A tryptophan just ahead of a short β-strand is the landmark of this site on 2-amino-4-hydroxy-6-hydroxymethyldihydropteridine diphosphokinase, a folate pathway enzyme, here from a Bacillota bacterium. A 63-residue minibinder lays its third strand alongside that target strand, and its first helix against a neighbouring acidic loop and helix.

Target sequence: MEILIGLGGNLGDRARYLAEAVSYLKDMMAVTSQSDIYESEPWGYMHQPRFLNAVVQAETDLEPLGILDLLKSFEINAGRQEIFRYGPRVIDLDLLAYGDWVFQSCRLTLPHPRMHERLFVLQPLCDFRPDWRHPILGKTARTLCDALLQDTPEAARPWQR

Starting binder: GKIKMTLDSEGILRIQLPPSFTDRDAPIEGLYVVKKLKKNGFKIKSVRIFEKNGIWYIVIELE

Here is the predicted structure of the unmutated complex.
Amino acid sequence: MEILIGLGGNLGDRARYLAEAVSYLKDMMAVTSQSDIYESEPWGYMHQPRFLNAVVQAETDLEPLGILDLLKSFEINAGRQEIFRYGPRVIDLDLLAYGDWVFQSCRLTLPHPRMHERLFVLQPLCDFRPDWRHPILGKTARTLCDALLQDTPEAARPWQR
Amino acid sequence: GKIKMTLDSEGILRIQLPPSFTDRDAPIEGLYVVKKLKKNGFKIKSVRIFEKNGIWYIVIELE
């Protein structure tokens, strides 16, 4: 099954944490494509560092909840700040899509219910899959991204070290 | 319980899973059904998996 995974983080060596997340995913599944890294402003929050985001495509034989378990396992281990669990995140891994399946549960909704509203997902996704079609909306990643750019004064920007 | 399955004249396969099935079990069953359909030459247009009133459903549109 082909899947899409979103990566994001705004703490410490953000690029290193994203690279470690990609390395972990490569150990667990066949990563077939990877976007460039993008930088975006955090929502509504003074005093938070800017986020780095990326999207990867992978192939796996795991079912959706098995993938969620792998993603949550990495997030817990990477973020050894359990005392400040409400503080800034070290790394987030989101299952964005599981093929073209529509899956709805209390633990997991696919496609991700907000991905079509998020430039920090759509811009990286368009690096390698501008033709990806949202199974509910019927629109391509390119179409969704372009529409959102018209309505949003700030976009995520390619990050340079 | 048992799995209840119907296929209508429009090519919609509807599967009602037993009450013991969970949010993990339903997509596993979905993968199994999709694999068997593809092996037997069916083309799949859509797969939807959802819960209603504690019961999991798989709805597959063929062709």

All structures and binding changes here come from computer prediction, not from experiments. Each mutant is compared with the reference, the best design so far, which at first is the starting binder. Swaps are always in the binder.

## Mutant 1: V47W

V47W makes the modelled interaction much weaker. Binder Val47, in the third strand, rests against target Trp101 and forms a backbone hydrogen bond with target Val102. With tryptophan, the complex can't be predicted reliably. Valine is compact and suits strands, whereas a second indole probably has no room beside Trp101.

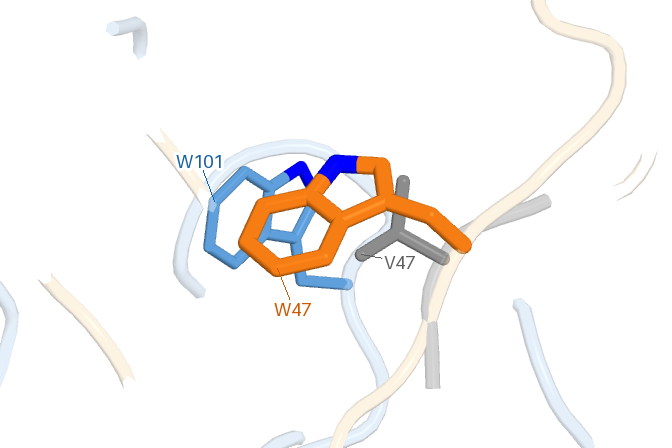
V47W laid onto the reference pose near Trp101, with the old side chain gray, the new one orange and target residues blue. Dashes in these pictures mark polar contacts in a single prediction; some don't hold up in repeat predictions, and the text doesn't count them.

## Mutant 2: I28P

I28P is expected to reduce affinity sharply. Ile28, in the binder's first helix, leans on target Glu63, and the mutant yields no trustworthy pose. Proline lacks the backbone NH that a helix needs, so a second one directly after binder Pro27 probably distorts this segment.

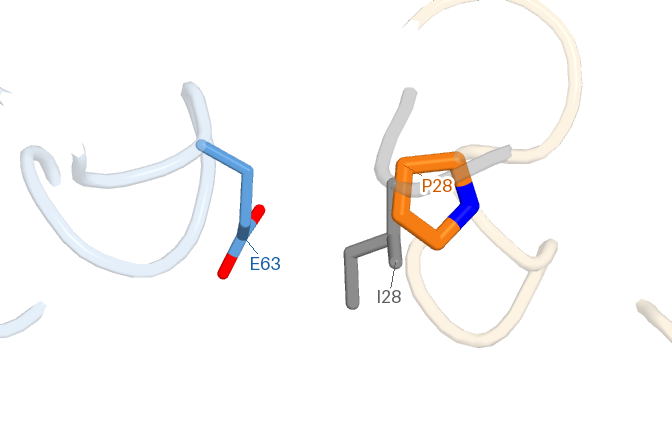
I28P laid onto the reference pose, next to target Glu63.

## Mutant 3: R24Q

With R24Q, the modelled interaction gets weaker. Arg24, on the same helix, forms salt bridges with target Glu63 and Asp69 and touches Leu65, though it also lies near the like-charged target Arg107. Glutamine leaves the binder's placement uncertain. It can hydrogen bond, but presumably can't replace a positive charge between two carboxylates.

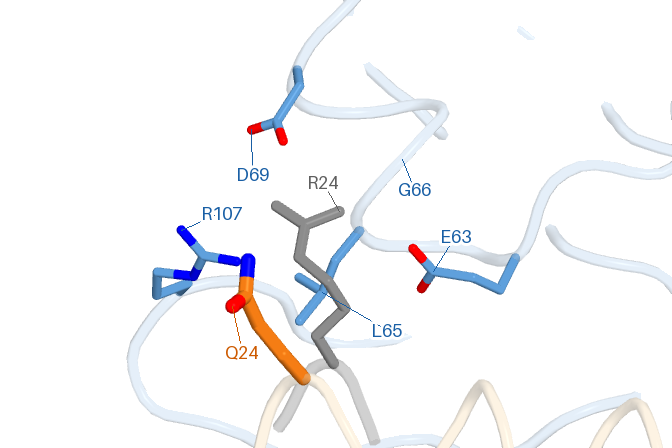
R24Q with target Glu63, Leu65, Asp69 and Arg107.

## Mutant 4: D23F

D23F should reduce affinity, according to the prediction. Asp23, also in the binder's first helix, makes a salt bridge with target Arg107. Phenylalanine can't form that pair, and no dependable pose emerges. The lost charge, the added bulk or both could be responsible.

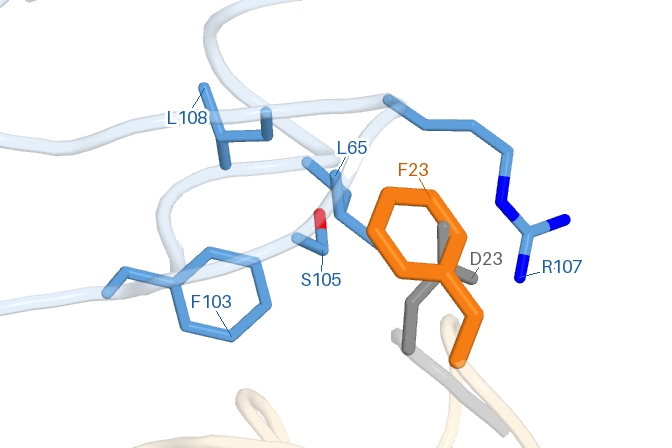
D23F with target Leu65, Phe103, Ser105 and Arg107.

## Mutant 5: R24S

R24S weakens the modelled interaction. Serine is neutral and far too short to span target Glu63 and Asp69 as arginine does, and the docking becomes uncertain. Removing the positive charge near target Arg107 apparently doesn't make up for those salt bridges.

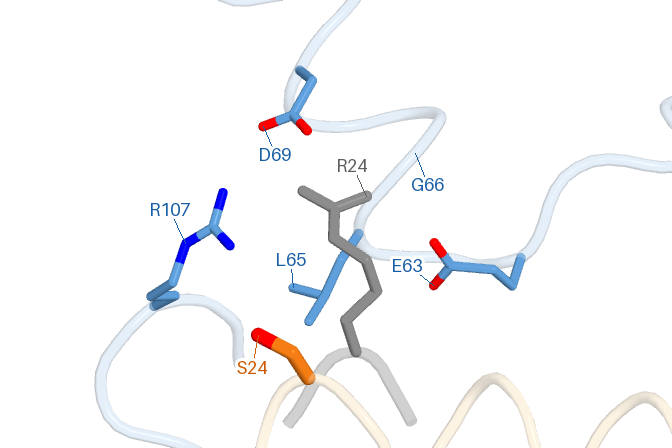
R24S with target Glu63, Leu65, Asp69 and Arg107.

## Mutant 6: R24N

A large drop in affinity is predicted for R24N. Asparagine offers neither arginine's charge for the two target acids nor its long stem for target Leu65, and the model finds no convincing arrangement. Its poor helix propensity might contribute, but there are no reliable contacts to explain why it fares worse than serine or glutamine.

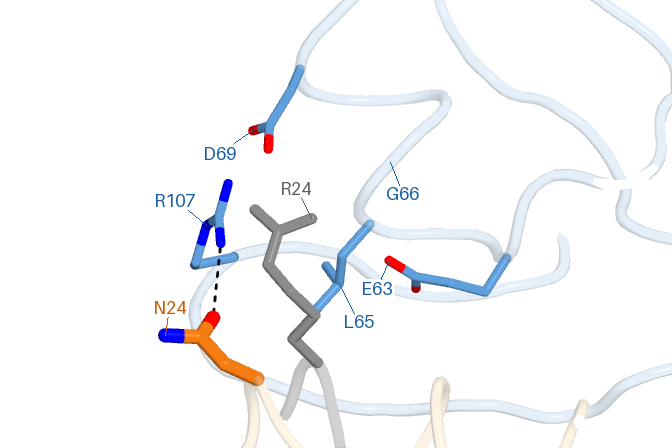
R24N with target Glu63, Leu65, Asp69 and Arg107.

## Mutant 7: I49N

The modelled interaction gets far weaker with I49N. Ile49, in the binder's third strand, nestles against target Trp101 and Phe103 while its backbone hydrogen bonds to Val102 and Gln104. With asparagine, the binding geometry is unresolved. A polar amide is a poor partner for two aromatic rings, and it probably destabilizes the strand pairing too.

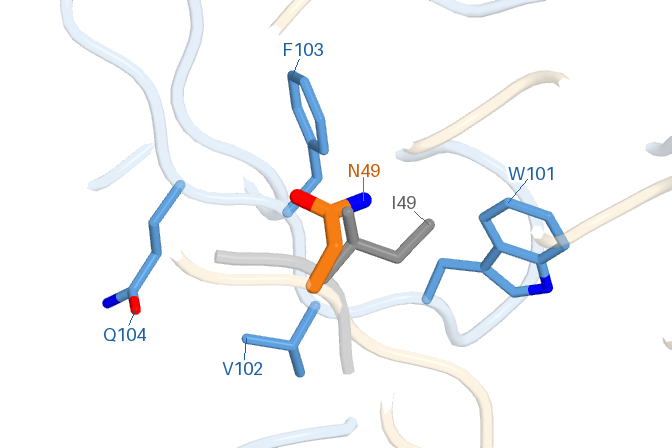
I49N laid onto the reference pose, with target Trp101, Val102, Phe103 and Gln104.

## Mutant 8: R24W

R24W is expected to reduce affinity substantially. The salt bridges from Arg24 to target Glu63 and Asp69 give way to a complex too uncertain to interpret. Tryptophan is large but neutral, so size alone doesn't help. All four uncharged replacements lose ground, which suggests that this position needs arginine's charge and reach.

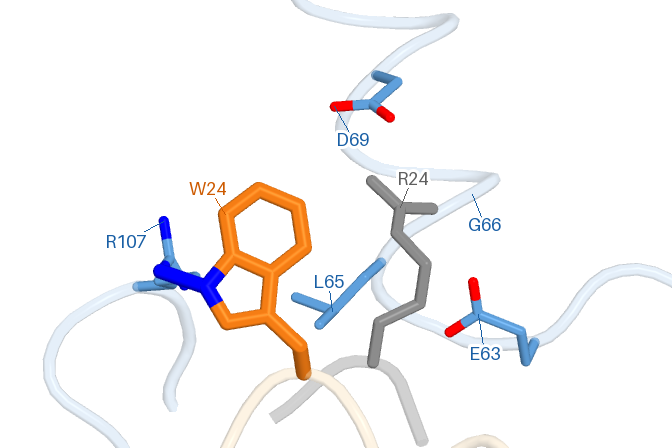
R24W with target Glu63, Leu65, Asp69 and Arg107.

## Mutant 9: P27A

P27A makes the modelled interaction much stronger. In the binder's first helix, Pro27 contacts target Pro64 and Phe103, while Ala27 contacts Glu63 and Phe103. Nearby, binder Asp23 gains a hydrogen bond to target Ser105 and packing against Ser105 and Leu65, and binder Arg24 is no longer close to target Arg107. Binder Leu31 gives up its contact with target Tyr98, as does binder Trp56 with Phe103.

Alanine restores a backbone NH while staying small, which plausibly lets the helix settle better against the target. This mutant becomes the reference.

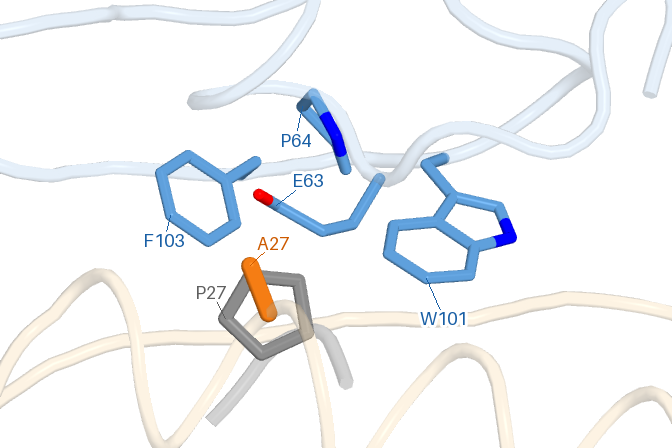
P27A with target Glu63, Pro64, Trp101 and Phe103.

## Mutant 10: K36Q

K36Q is predicted to reduce affinity. Position 36 lies in the binder's first helix, and neither lysine nor glutamine there touches the target consistently, so contacts don't explain the loss. Less positive charge against an acidic site is one possibility. The reference keeps Lys36.

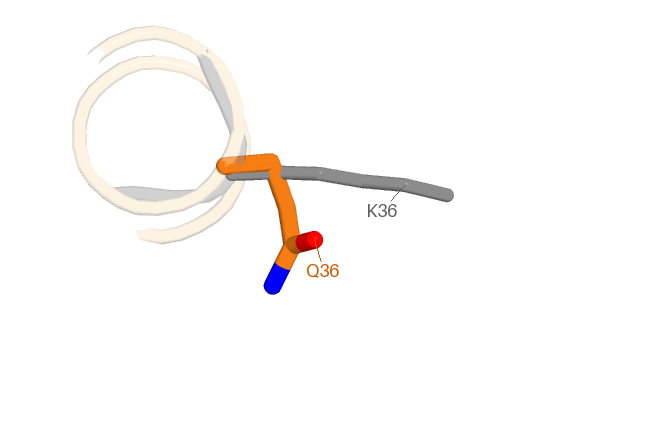
K36Q, with no target residue close enough to draw.

## Mutant 11: K35R

The modelled interaction hardly changes with K35R. Lys35, on the binder's first helix, forms a salt bridge with Asp61 in a target loop. Arginine keeps it and adds a hydrogen bond to that residue's backbone, but with no clear benefit, so the swap isn't carried forward.

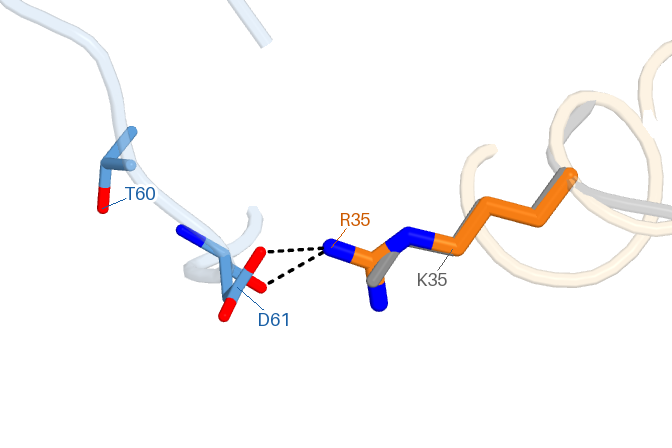
K35R with target Thr60 and Asp61.

## Mutant 12: E10N

E10N leaves the expected affinity about the same. Glu10 sits in a binder loop with no lasting target contact, and asparagine makes none either. A polar swap away from the interface seems to be tolerated here, and the reference is unchanged.

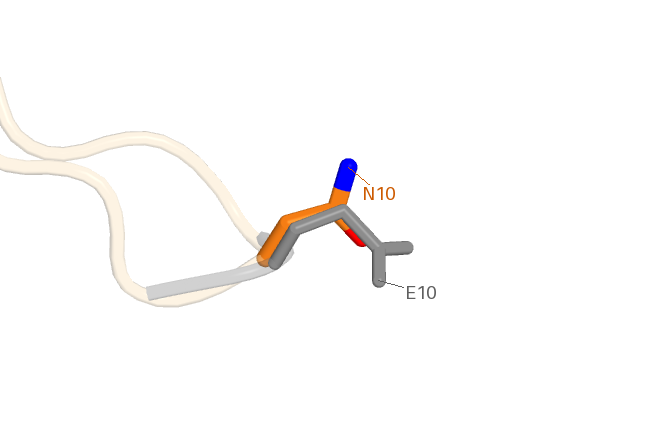
E10N, with no target residue in range.

## Mutant 13: M5K

M5K is expected to enhance affinity greatly. Neither Met5 nor Lys5, in the binder's first strand, makes a steady target contact. The one gain is elsewhere, as binder Arg24 now packs against target Glu63, and that hardly explains so large an effect.

Lysine may suit the binder's own fold better, or improve its overall charge against the acidic site, but both ideas are guesses. The reference now carries M5K+P27A.

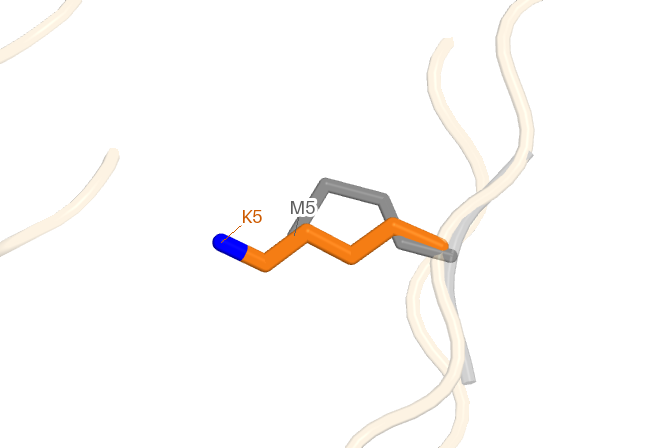
M5K, with no target residue near enough to show.

## Mutant 14: D23E

With D23E, the modelled interaction weakens. Binder Asp23 touches target Leu65 and Ser105, hydrogen bonds to Ser105 and forms a salt bridge with Arg107. Glutamate keeps the Leu65 and Ser105 contacts but only packs against Arg107, losing the salt bridge. Binder Arg24 also stops packing on target Glu63, and binder Trp56 loses target Gln104.

The extra methylene probably misplaces the carboxylate. Together with the phenylalanine result, this suggests that both charge and length matter, and Asp23 stays.

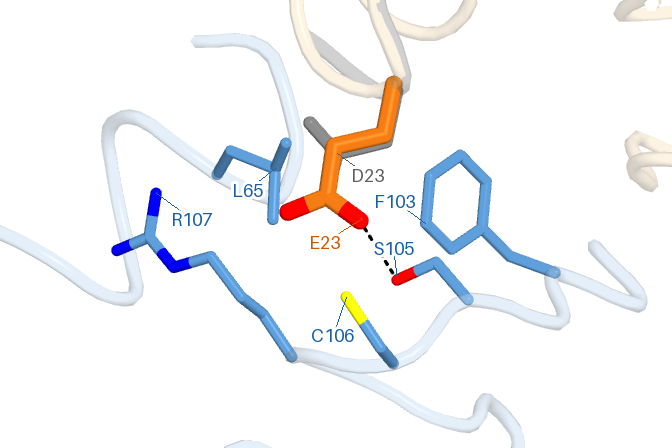
D23E with target Leu65, Phe103, Ser105 and Arg107.

## Mutant 15: I28V

I28V has little effect on predicted affinity. Valine rests on target Glu63 just as isoleucine does, although binder Arg24 moves near target Arg107 again. Unlike proline, valine keeps the backbone NH, so the helix seems to matter more than isoleucine's extra carbon. The reference retains Ile28.

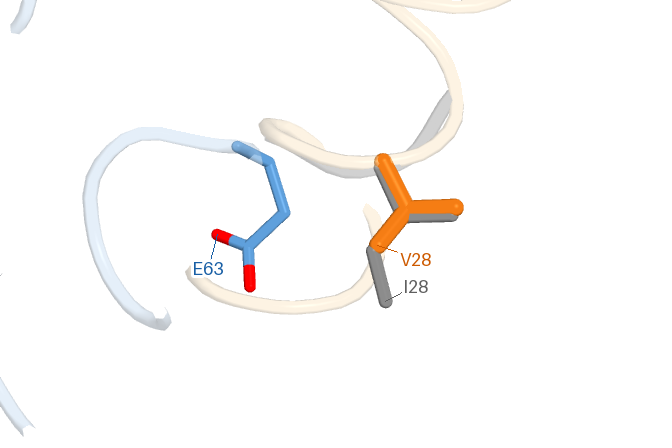
I28V beside target Glu63.

## Mutant 16: E51Q

After E51Q, the modelled interaction is essentially unchanged. Glu51, in the binder's third strand, only grazes target Gln104, and so does glutamine. The charge appears to do little at this edge of the interface, and the swap isn't kept.

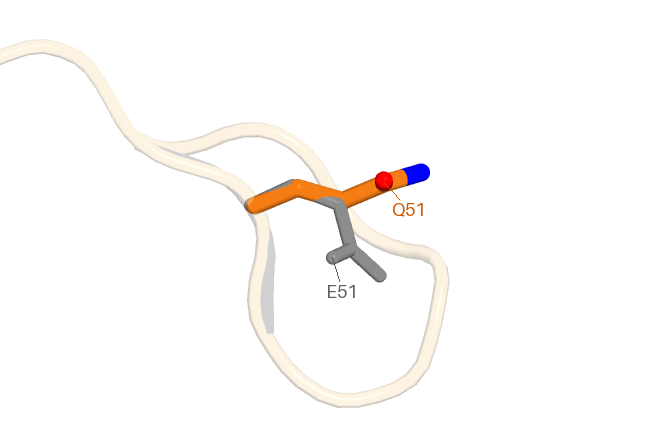
E51Q, with no target residue close enough to appear.

## Mutant 17: K35N

Expected affinity holds roughly steady with K35N. The short, neutral asparagine loses lysine's salt bridge to target Asp61 and finds no regular partner. Since neither adding a hydrogen bond here nor removing the bridge matters much, this peripheral pair probably contributes little. Lys35 remains.

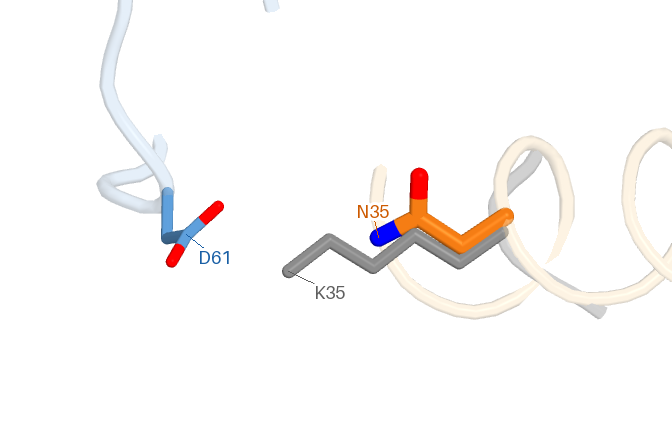
K35N near target Asp61.

## Mutant 18: A27M

A27M weakens the modelled interaction severely. In the current reference, Ala27 fits against target Glu63, Pro64 and Phe103. Methionine keeps Pro64 and Phe103 but trades Glu63 for Leu65. Binder Trp56 regains target Phe103, while binder Asp23 loses its hydrogen bond to target Ser105.

Those two changes undo shifts that came with alanine. Methionine is comfortable in helices, so its bulk is the likely problem, nudging the helix out of position. Ala27 stays.

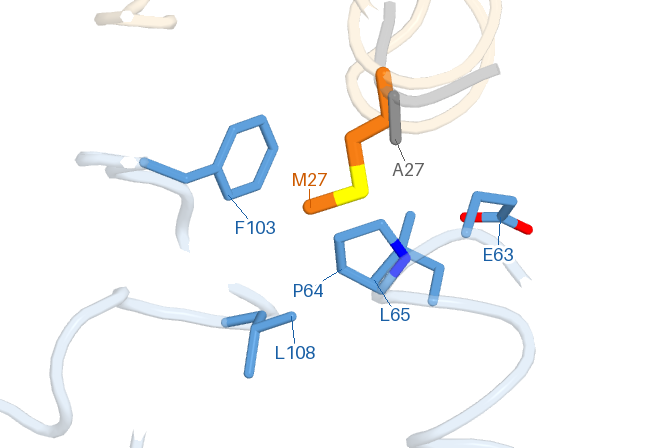
A27M with target Glu63, Pro64, Leu65 and Phe103.

## Mutant 19: K45S

K45S makes no appreciable difference to the modelled interaction. Lysine and serine at this spot in the binder's third strand both just brush target Asp100. Binder Arg24 loses its packing against target Glu63 without a clear cost, another reason to doubt that this contact explains the M5K result. The swap isn't adopted.

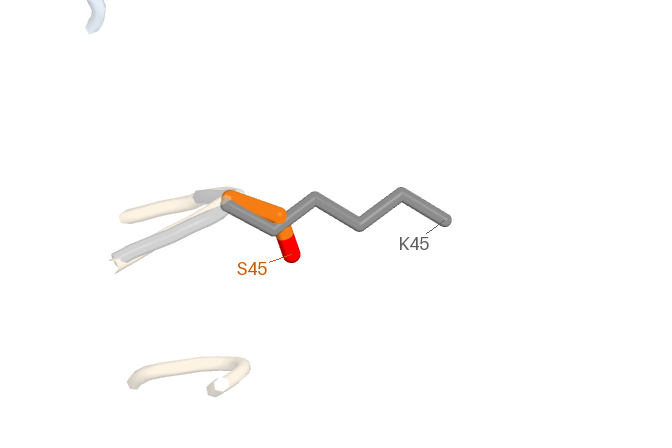
K45S, with no target residue within drawing range.

## What this target wants

The best design is M5K+P27A, with a confidently modelled interface and much higher predicted affinity than the starting binder.

Final binder: GKIKKTLDSEGILRIQLPPSFTDRDAAIEGLYVVKKLKKNGFKIKSVRIFEKNGIWYIVIELE

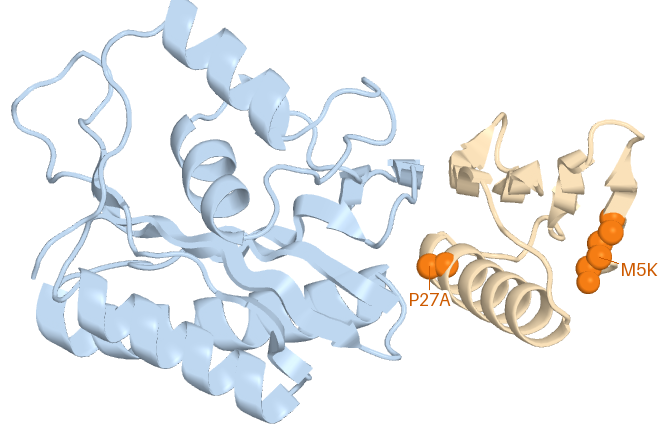
The final complex, with the target pale blue, the binder pale orange and the side chains changed by M5K+P27A as orange spheres.

The predictions favor a binder strand that pairs with target Val102 and Gln104, with compact hydrophobic side chains at binder positions 47 and 49 facing the Trp101 and Phe103 patch. Tryptophan at 47 and asparagine at 49 are both heavily penalized. Binder Leu31 and Val34 also cover Trp101, and binder Trp56 lies against Gln104 and Ser105, though none of the three is tested.

On the binder's helix, the predictions favor Arg24 for target Glu63 and Asp69, the short Asp23 for target Ser105 and Arg107, and a small alanine at 27. Isoleucine or valine will do at 28. The things to avoid are neutral residues at 24, longer side chains at 23, methionine's bulk at 27 and proline at 27 or 28.

Binder positions 10, 35, 45 and 51 tolerate the swaps tried. Lysines at 5 and 36 are favored despite making no steady target contact, so positions outside the interface can matter to the prediction too.